The target was a DUF721 domain-containing protein from Candidatus Falkowbacteria.

Target sequence: MIYMQLFSDILSKYVKKTGLMKSVEASMVVEFVNSWFVAEWGEMMKTEAKAMSLKNDLLTIACMSSVAANEIKLREKLLLVTVNEKFGENTITHIKFML

Starting nanobody, numbered sequentially along the chain: QVQLVESGGGLVQAGGSLRLSCAASGSISNFHSMGWYRQAPGKQREVVATSLSRGRIYYADSVKGRFTISRDNDKNTVDLQMNNLKPEDTADYYCRALNPFAIPGQGNYWGQGTQVTVSS

Here is the predicted structure of the unmutated complex.
Amino acid sequence: MIYMQLFSDILSKYVKKTGLMKSVEASMVVEFVNSWFVAEWGEMMKTEAKAMSLKNDLLTIACMSSVAANEIKLREKLLLVTVNEKFGENTITHIKFML
Amino acid sequence: QVQLVESGGGLVQAGGSLRLSCAASGSISNFHSMGWYRQAPGKQREVVATSLSRGRIYYADSVKGRFTISRDNDKNTVDLQMNNLKPEDTADYYCRALNPFAIPGQGNYWGQGTQVTVSS
């Protein structure tokens, strides 16, 4: 009884901590990507594209135009390598562009 | 503040080699990425190679197998060995240091550039 309760308590804390850390990591990844856009294309990029969310390994980017989306696609491999090296393998594996 | 100074550019025959060097005036260990970009006349600046802080490396498809980037955090240098050069490699080459989380103006540095000309 006590062994099963202690194990359950440990697992519950791990799940809560893991869930909170995933949420913090997702927002940090989104912030990093948005900062990366500005570093690559300048301040005007803030009005042309925005990383909106990271759900699991799917990054969603809102773009104001197909030109902005195409510019990001041309550097997509660099973006993925840059993010996944900083935040861990498979942090982003797919990008969804919304126009 | 960090200053980046490129060297090693010049004129070379197709099939030849050049080694570009980038010296930083301060520590580069805090930058997430250090790399080389190039800009040919009339074209947009493009990424050539990037060395990331944990050792991962990116190469543009057009230079894979011909170019090798190396980063030395102790010497504060980033070098680009360019082999089997082609006329299409003719461009101004720029060293870059980037930390996207830094405040604006303190995490995105460019060198002045060094010109590479590959004659046919």

None of these binders was made or assayed; all structures and effects on binding were computed.

The S53R/R96Y variant was predicted to bind the target far worse than the starting sequence, which remained the working design. Binder S53 in CDR2 had only grazed target E85, whereas R96 in CDR3 had formed a salt bridge with target E40 and a hydrogen bond to the A39 backbone. The variant could not be placed reliably, plausibly because tyrosine lacked the charge to pair with E40.

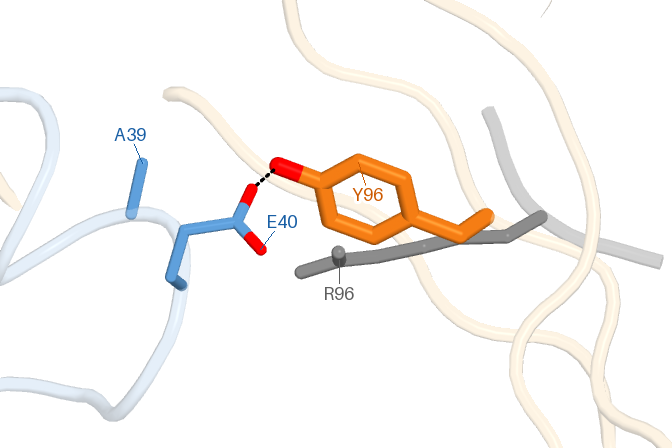
R96Y beside target A39 and E40, with the old side chain in gray, the new one in orange and target residues in blue. In every panel, a dashed line is a polar contact in that particular model; the discussion ignores those that don't recur across predictions.

Incorporating H32Y/S53K left predicted affinity about the same, and neither mutation was kept. In CDR1, Y32 exchanged the histidine's hydrogen bond to the target T82 backbone for one to target K86, against which both side chains packed. Binder K53, like serine, hardly reached target E85 despite its complementary charge.

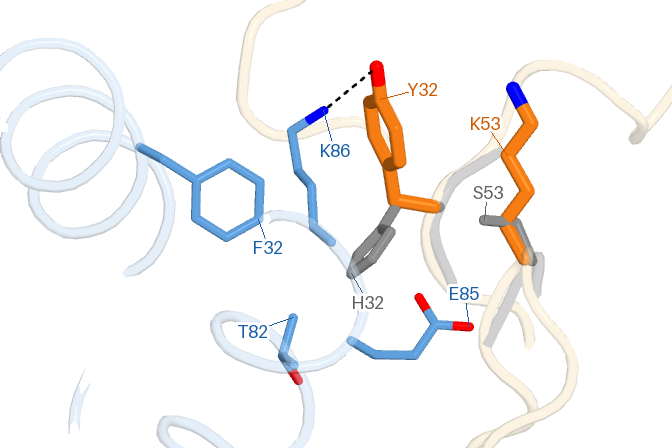
H32Y and S53K with target F32, T82, E85 and K86.

For Y58H/P104S, predicted affinity was sharply down. Y58 in CDR2 had lain against target K77, L78 and V81, while P104 in CDR3 had made no lasting contact. No dependable pose emerged, but the smaller, more polar histidine may have covered this largely nonpolar patch poorly.

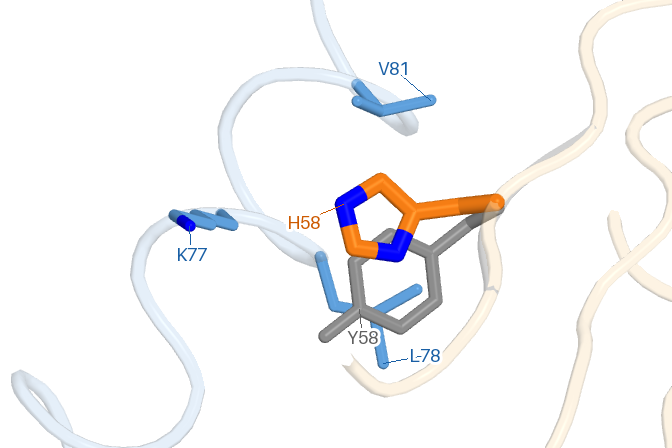
Y58H overlaid on the earlier pose, with target K77, L78 and V81.

Applied to the working design, H32L/P104G was predicted to favor binding, and both mutations were carried forward. L32 gave up the hydrogen bond to target T82 and packed against target F32, E85 and K86, while binder G104 stayed off the interface. Elsewhere, binder G55 lost its hydrogen bond to E85, and R56 and L98 lost packing on target E85 and A39, respectively. Leucine may have suited the target's aromatic ring, or glycine may have relaxed CDR3.

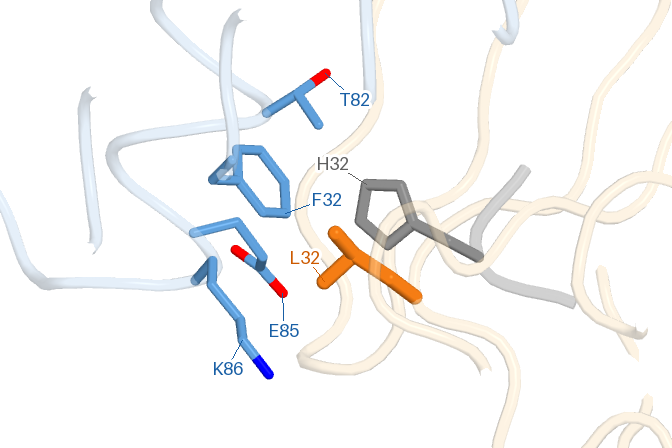
H32L with target F32, T82, E85 and K86.

G55Y/L98I was expected, if tested, to fall far behind the working design. G55 in CDR2 had only brushed target E85, and L98 in CDR3 had lightly touched target W36, A39 and E40. These marginal contacts did not explain the result, and the variant had no reliable pose. The CDR2 turn may have needed the backbone freedom of glycine.

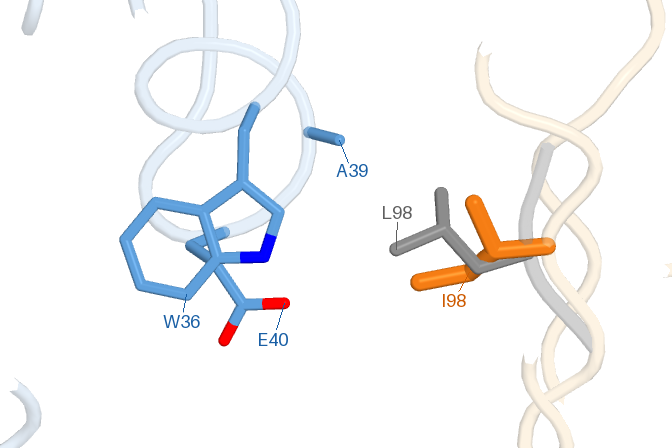
L98I overlaid on the earlier pose, with target W36, A39 and E40.

When S53W/R96N was introduced, the complex was predicted to be far weaker, and its geometry was uncertain. Asparagine was too short and lacked the charge to reproduce the salt bridge from binder R96 to target E40. A bulky tryptophan at position 53, on the fringe of target E85, could also have contributed.

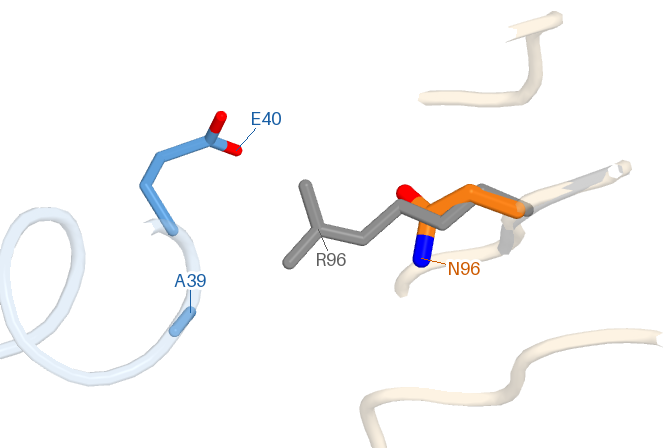
R96N overlaid on the earlier pose, with target A39 and E40.

The S53P/R56F variant was predicted to bind far worse and could not be positioned with confidence. R56 in CDR2 had rested on target V81 and formed salt bridges with E85 and E89, which phenylalanine could not supply. Proline at binder position 53 may also have distorted the loop facing E85.

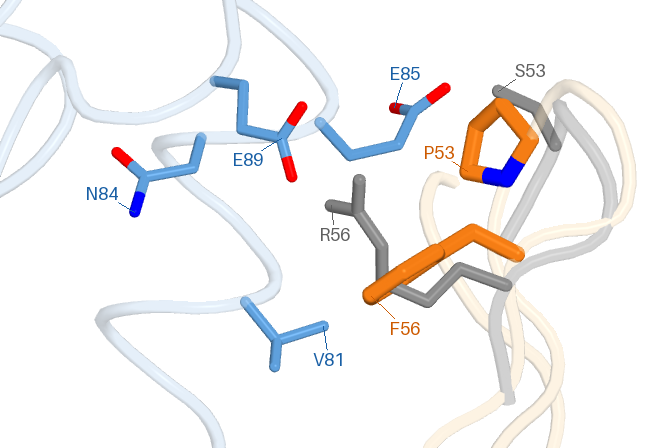
R56F and S53P with target V81, N84, E85 and E89.

Incorporating T50S/N108R greatly reduced computed affinity. Position 50 in CDR2 remained at the edge of target L78. In CDR3, where asparagine had only skimmed target A39, R108 packed against it and hydrogen-bonded to the V38 backbone, and binder Q44 also gained a hydrogen bond to target E71. However, binder L32 and F101 lost packing on target E85 and F87, respectively. This mixed exchange did not readily explain so large a decline.

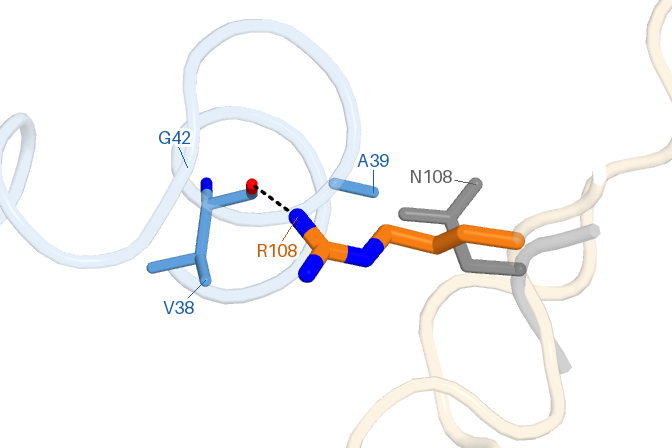
N108R with target V38, A39 and G42.

For L32K/R54F, predicted affinity fell steeply, and no pose was well supported. Binder L32 had packed against target F32, E85 and K86, so lysine there risked repulsion from K86. R54 in CDR2 had engaged E85 through packing and a backbone hydrogen bond, and phenylalanine removed a positive charge beside that acidic residue.

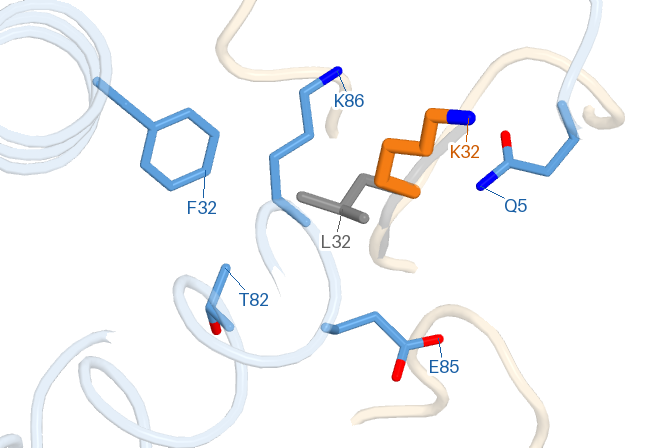
L32K overlaid on the earlier pose, with target F32, T82, E85 and K86.

Applied to the working design, L32F/S53N strongly disfavored modelled binding. The new phenylalanine touched target T82, E85 and K86 but lost leucine's contact with target F32, while binder N53 remained peripheral to E85. Binder P100 also lost its packing on target S35 and W36, suggesting that the larger ring may have unseated the neighboring CDR3.

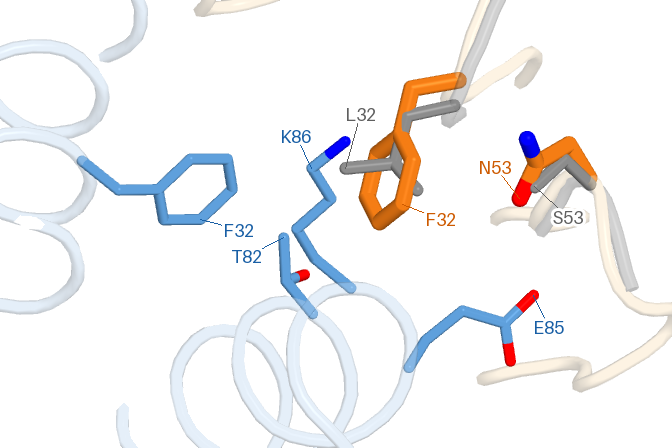
L32F and S53N with target F32, T82, E85 and K86.

S53K/R56T was expected to come out ahead if tested, and it became the working design. Binder K53 made a backbone hydrogen bond to target E85, which serine had scarcely touched. T56 hydrogen-bonded to the same glutamate, replacing arginine's packing on target V81 and salt bridges with E85 and E89. Close hydrogen bonding may have suited this site better than long, flexible ion pairs, although neither mutation was examined alone.

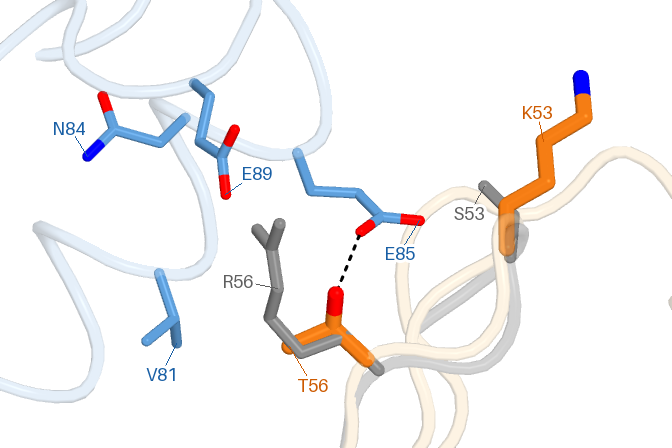
R56T and S53K with target V81, N84, E85 and E89.

When T56F/P100F was introduced, the modelled complex was weaker and the pose shifted. Binder F56 lay on target V81 without threonine's hydrogen bond to E85. In CDR3, F100 left the target F32, S35 and W36 patch that proline had covered, instead meeting K86 through packing and a backbone hydrogen bond. Binder F101 lost contact with target E31 and F32, and new polar contacts from binder R54 to E85 apparently did not compensate.

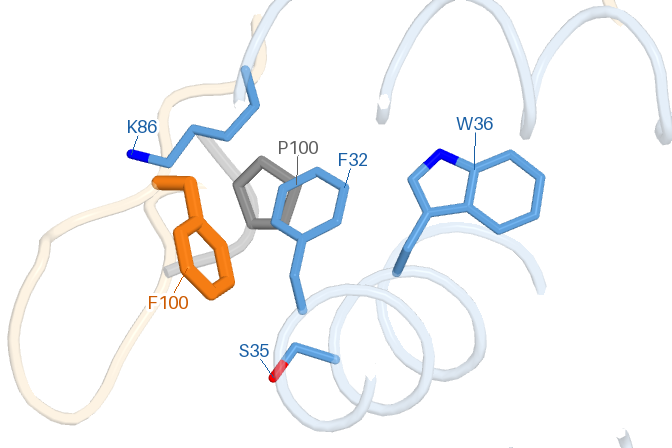
P100F with target F32, S35, W36 and K86.

The L52W/K53Y variant was predicted to bind far worse, with no trustworthy pose. L52 in CDR2 had fitted against target V81 and E85, next to the backbone hydrogen bond from binder K53 to E85. Adjacent large aromatic residues may have crowded the loop away from the target helix.

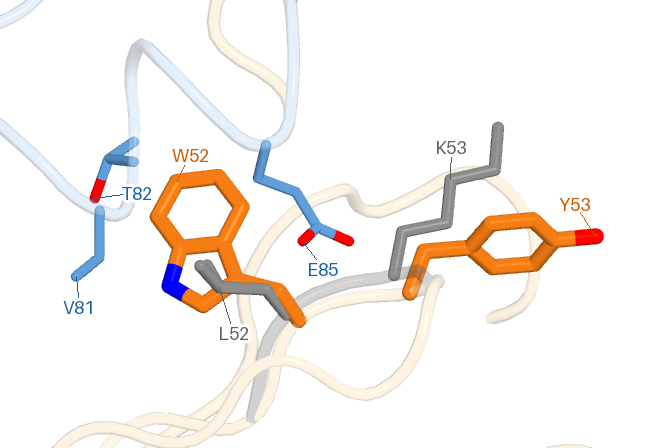
L52W and K53Y overlaid on the earlier pose, with target V81, T82 and E85.

Incorporating L32M/T56N reduced predicted affinity. Binder M32 kept leucine's contacts with target F32, T82 and K86, whereas N56 packed against target E85 without threonine's hydrogen bond. That loss, or methionine's greater flexibility, may have outweighed a restored hydrogen bond from binder G55 to E85 and renewed packing of binder L98 on target A39.

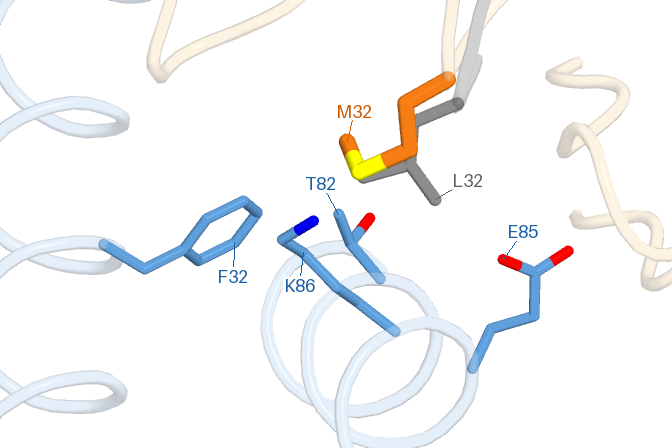
L32M with target F32, T82, E85 and K86.

For L52P/R96I, computed affinity was far lower, and the binding mode was unresolved. Proline may have disrupted the CDR2 segment where L52 had met target V81 and E85. Isoleucine, meanwhile, could replace neither the salt bridge from binder R96 to target E40 nor its hydrogen bond to the A39 backbone.

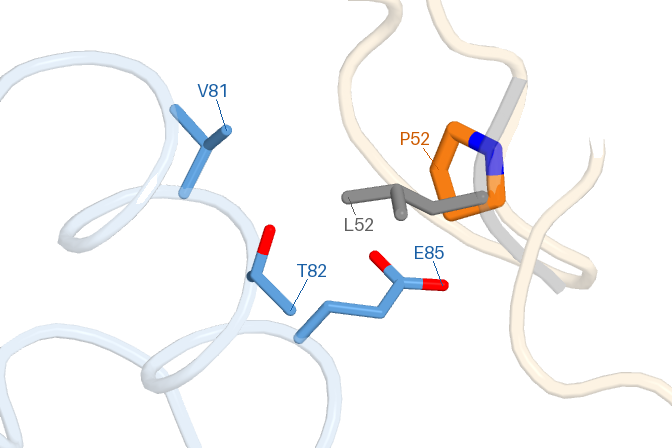
L52P overlaid on the earlier pose, with target V81, T82 and E85.

Applied to the working design, L52R/F101E was predicted to disfavor binding strongly and gave no reliable complex. Both mutations put charges at packing positions: binder L52 had contacted target V81 and E85, and F101 in CDR3 had contacted target E31, F32 and K86. Lost hydrophobic contact was a plausible cause, perhaps compounded by repulsion from E31.

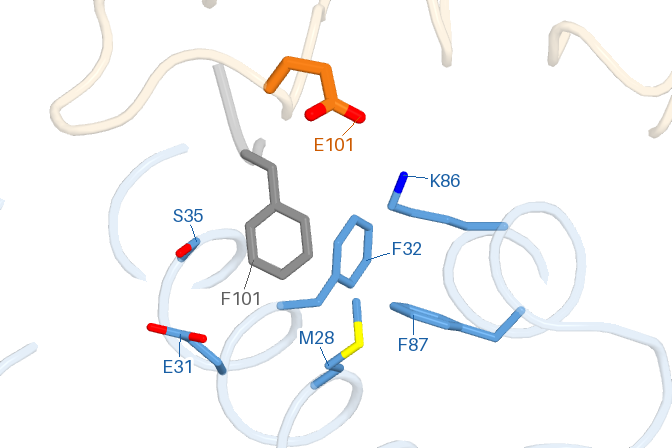
F101E overlaid on the earlier pose, with target E31, F32, K86 and F87.

P100I/G107A was expected to outperform the working design if tested, and both mutations were retained. Binder I100 covered the same target F32, S35 and W36 patch as proline, and position 107, also in CDR3, still made no stable contact. In CDR2, G55 and T56 gained backbone hydrogen bonds to target E85, and T56 also packed against it. Isoleucine may have fitted the patch better, or alanine may have steadied the loop.

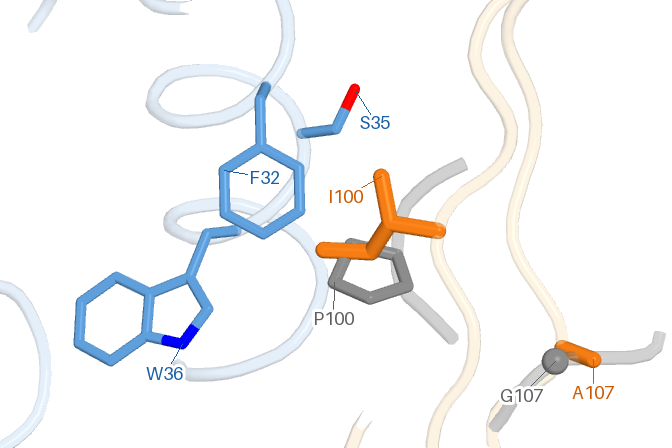
P100I and G107A with target F32, S35 and W36, with the old binder overlaid on the new pose.

When N30Y/G55P was introduced, the predicted complex was far weaker and the binder moved. Position 30 in CDR1 had no persistent contact before or after. Proline lacked the amide hydrogen with which binder G55 could bond to target E85, and the backbone bonds from binder K53 and T56 to E85 also disappeared, as did packing of binder L32 on target T82. Disruption of the CDR2 turn was a likely cause.

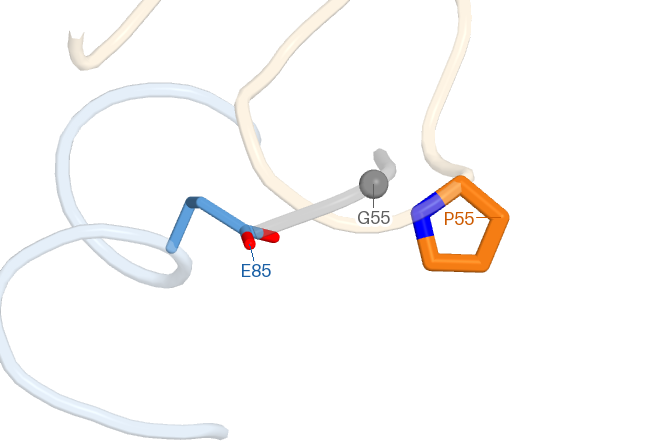
G55P with target E85.

The L32F/L52V variant was predicted to bind far worse and could not be modelled in a dependable orientation. Binder L32 had contacted target F32, T82 and K86, and binder L52 had contacted target V81, T82 and E85. Enlarging one leucine while shortening the other may have spoiled their shared fit around T82.

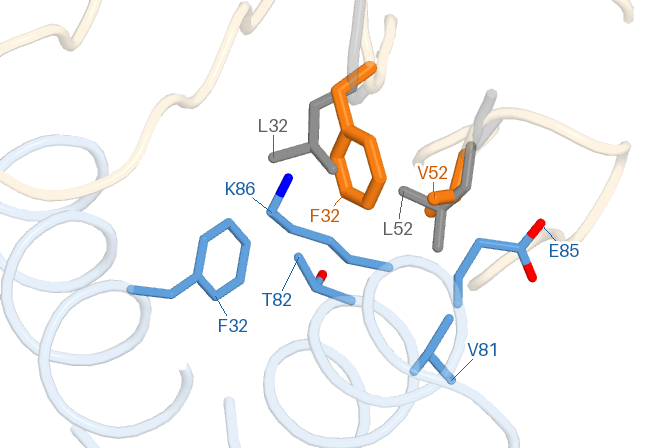
L32F and L52V with target F32, V81, T82, E85 and K86.

The best design overall carried H32L/S53K/R56T/P100I/P104G/G107A. It was predicted to bind far better than the starting nanobody, and its interface was modelled with moderate confidence.

Final sequence: QVQLVESGGGLVQAGGSLRLSCAASGSISNFLSMGWYRQAPGKQREVVATSLKRGTIYYADSVKGRFTISRDNDKNTVDLQMNNLKPEDTADYYCRALNIFAIGGQANYWGQGTQVTVSS

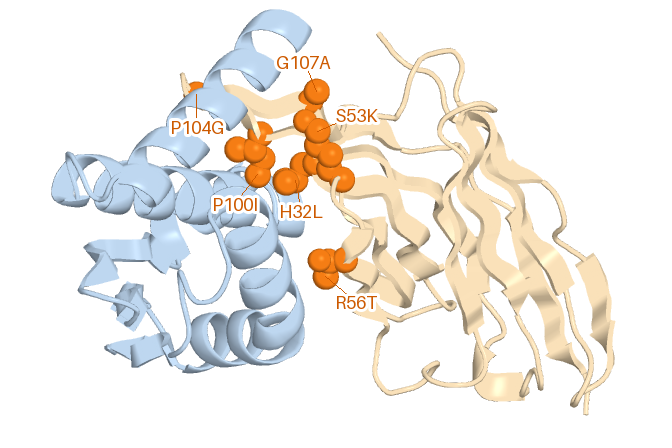
The final complex, with the target in pale blue, the binder in pale orange and side chains that differ from the start as orange spheres.

Taken together, the predictions favored moderately sized hydrophobic residues on the target's helices, flanked by polar anchors at target E40 and E85. Because mutations came in pairs, preferences at single positions remained inferences. Aliphatic side chains suited binder position 32 (leucine on target F32, T82 and K86), position 52 (leucine on target V81, T82 and E85) and position 100 (isoleucine on target F32, S35 and W36). Binder Y58 supplied an aromatic face for target K77, L78 and V81, with binder V47 and T50 also meeting L78.

At target E40, the predictions favored a salt bridge from binder R96, accompanied by a hydrogen bond from framework Y37, while binder R96, Q106 and N108 hydrogen-bonded to the neighboring target A39 backbone. At target E85, they favored a CDR2 turn offering backbone hydrogen bonds from residues 53 to 56, with glycine at 55 and a small hydroxyl-bearing threonine at 56.

The predictions disfavored variants that replaced binder R96, L52 or Y58, put proline in the CDR2 loop, placed charges at packing positions 32, 52 or 101, or exchanged L32 or residues 56 or 100 for phenylalanine. Additional contacts did not by themselves improve predicted binding when existing packing or hydrogen bonds were lost.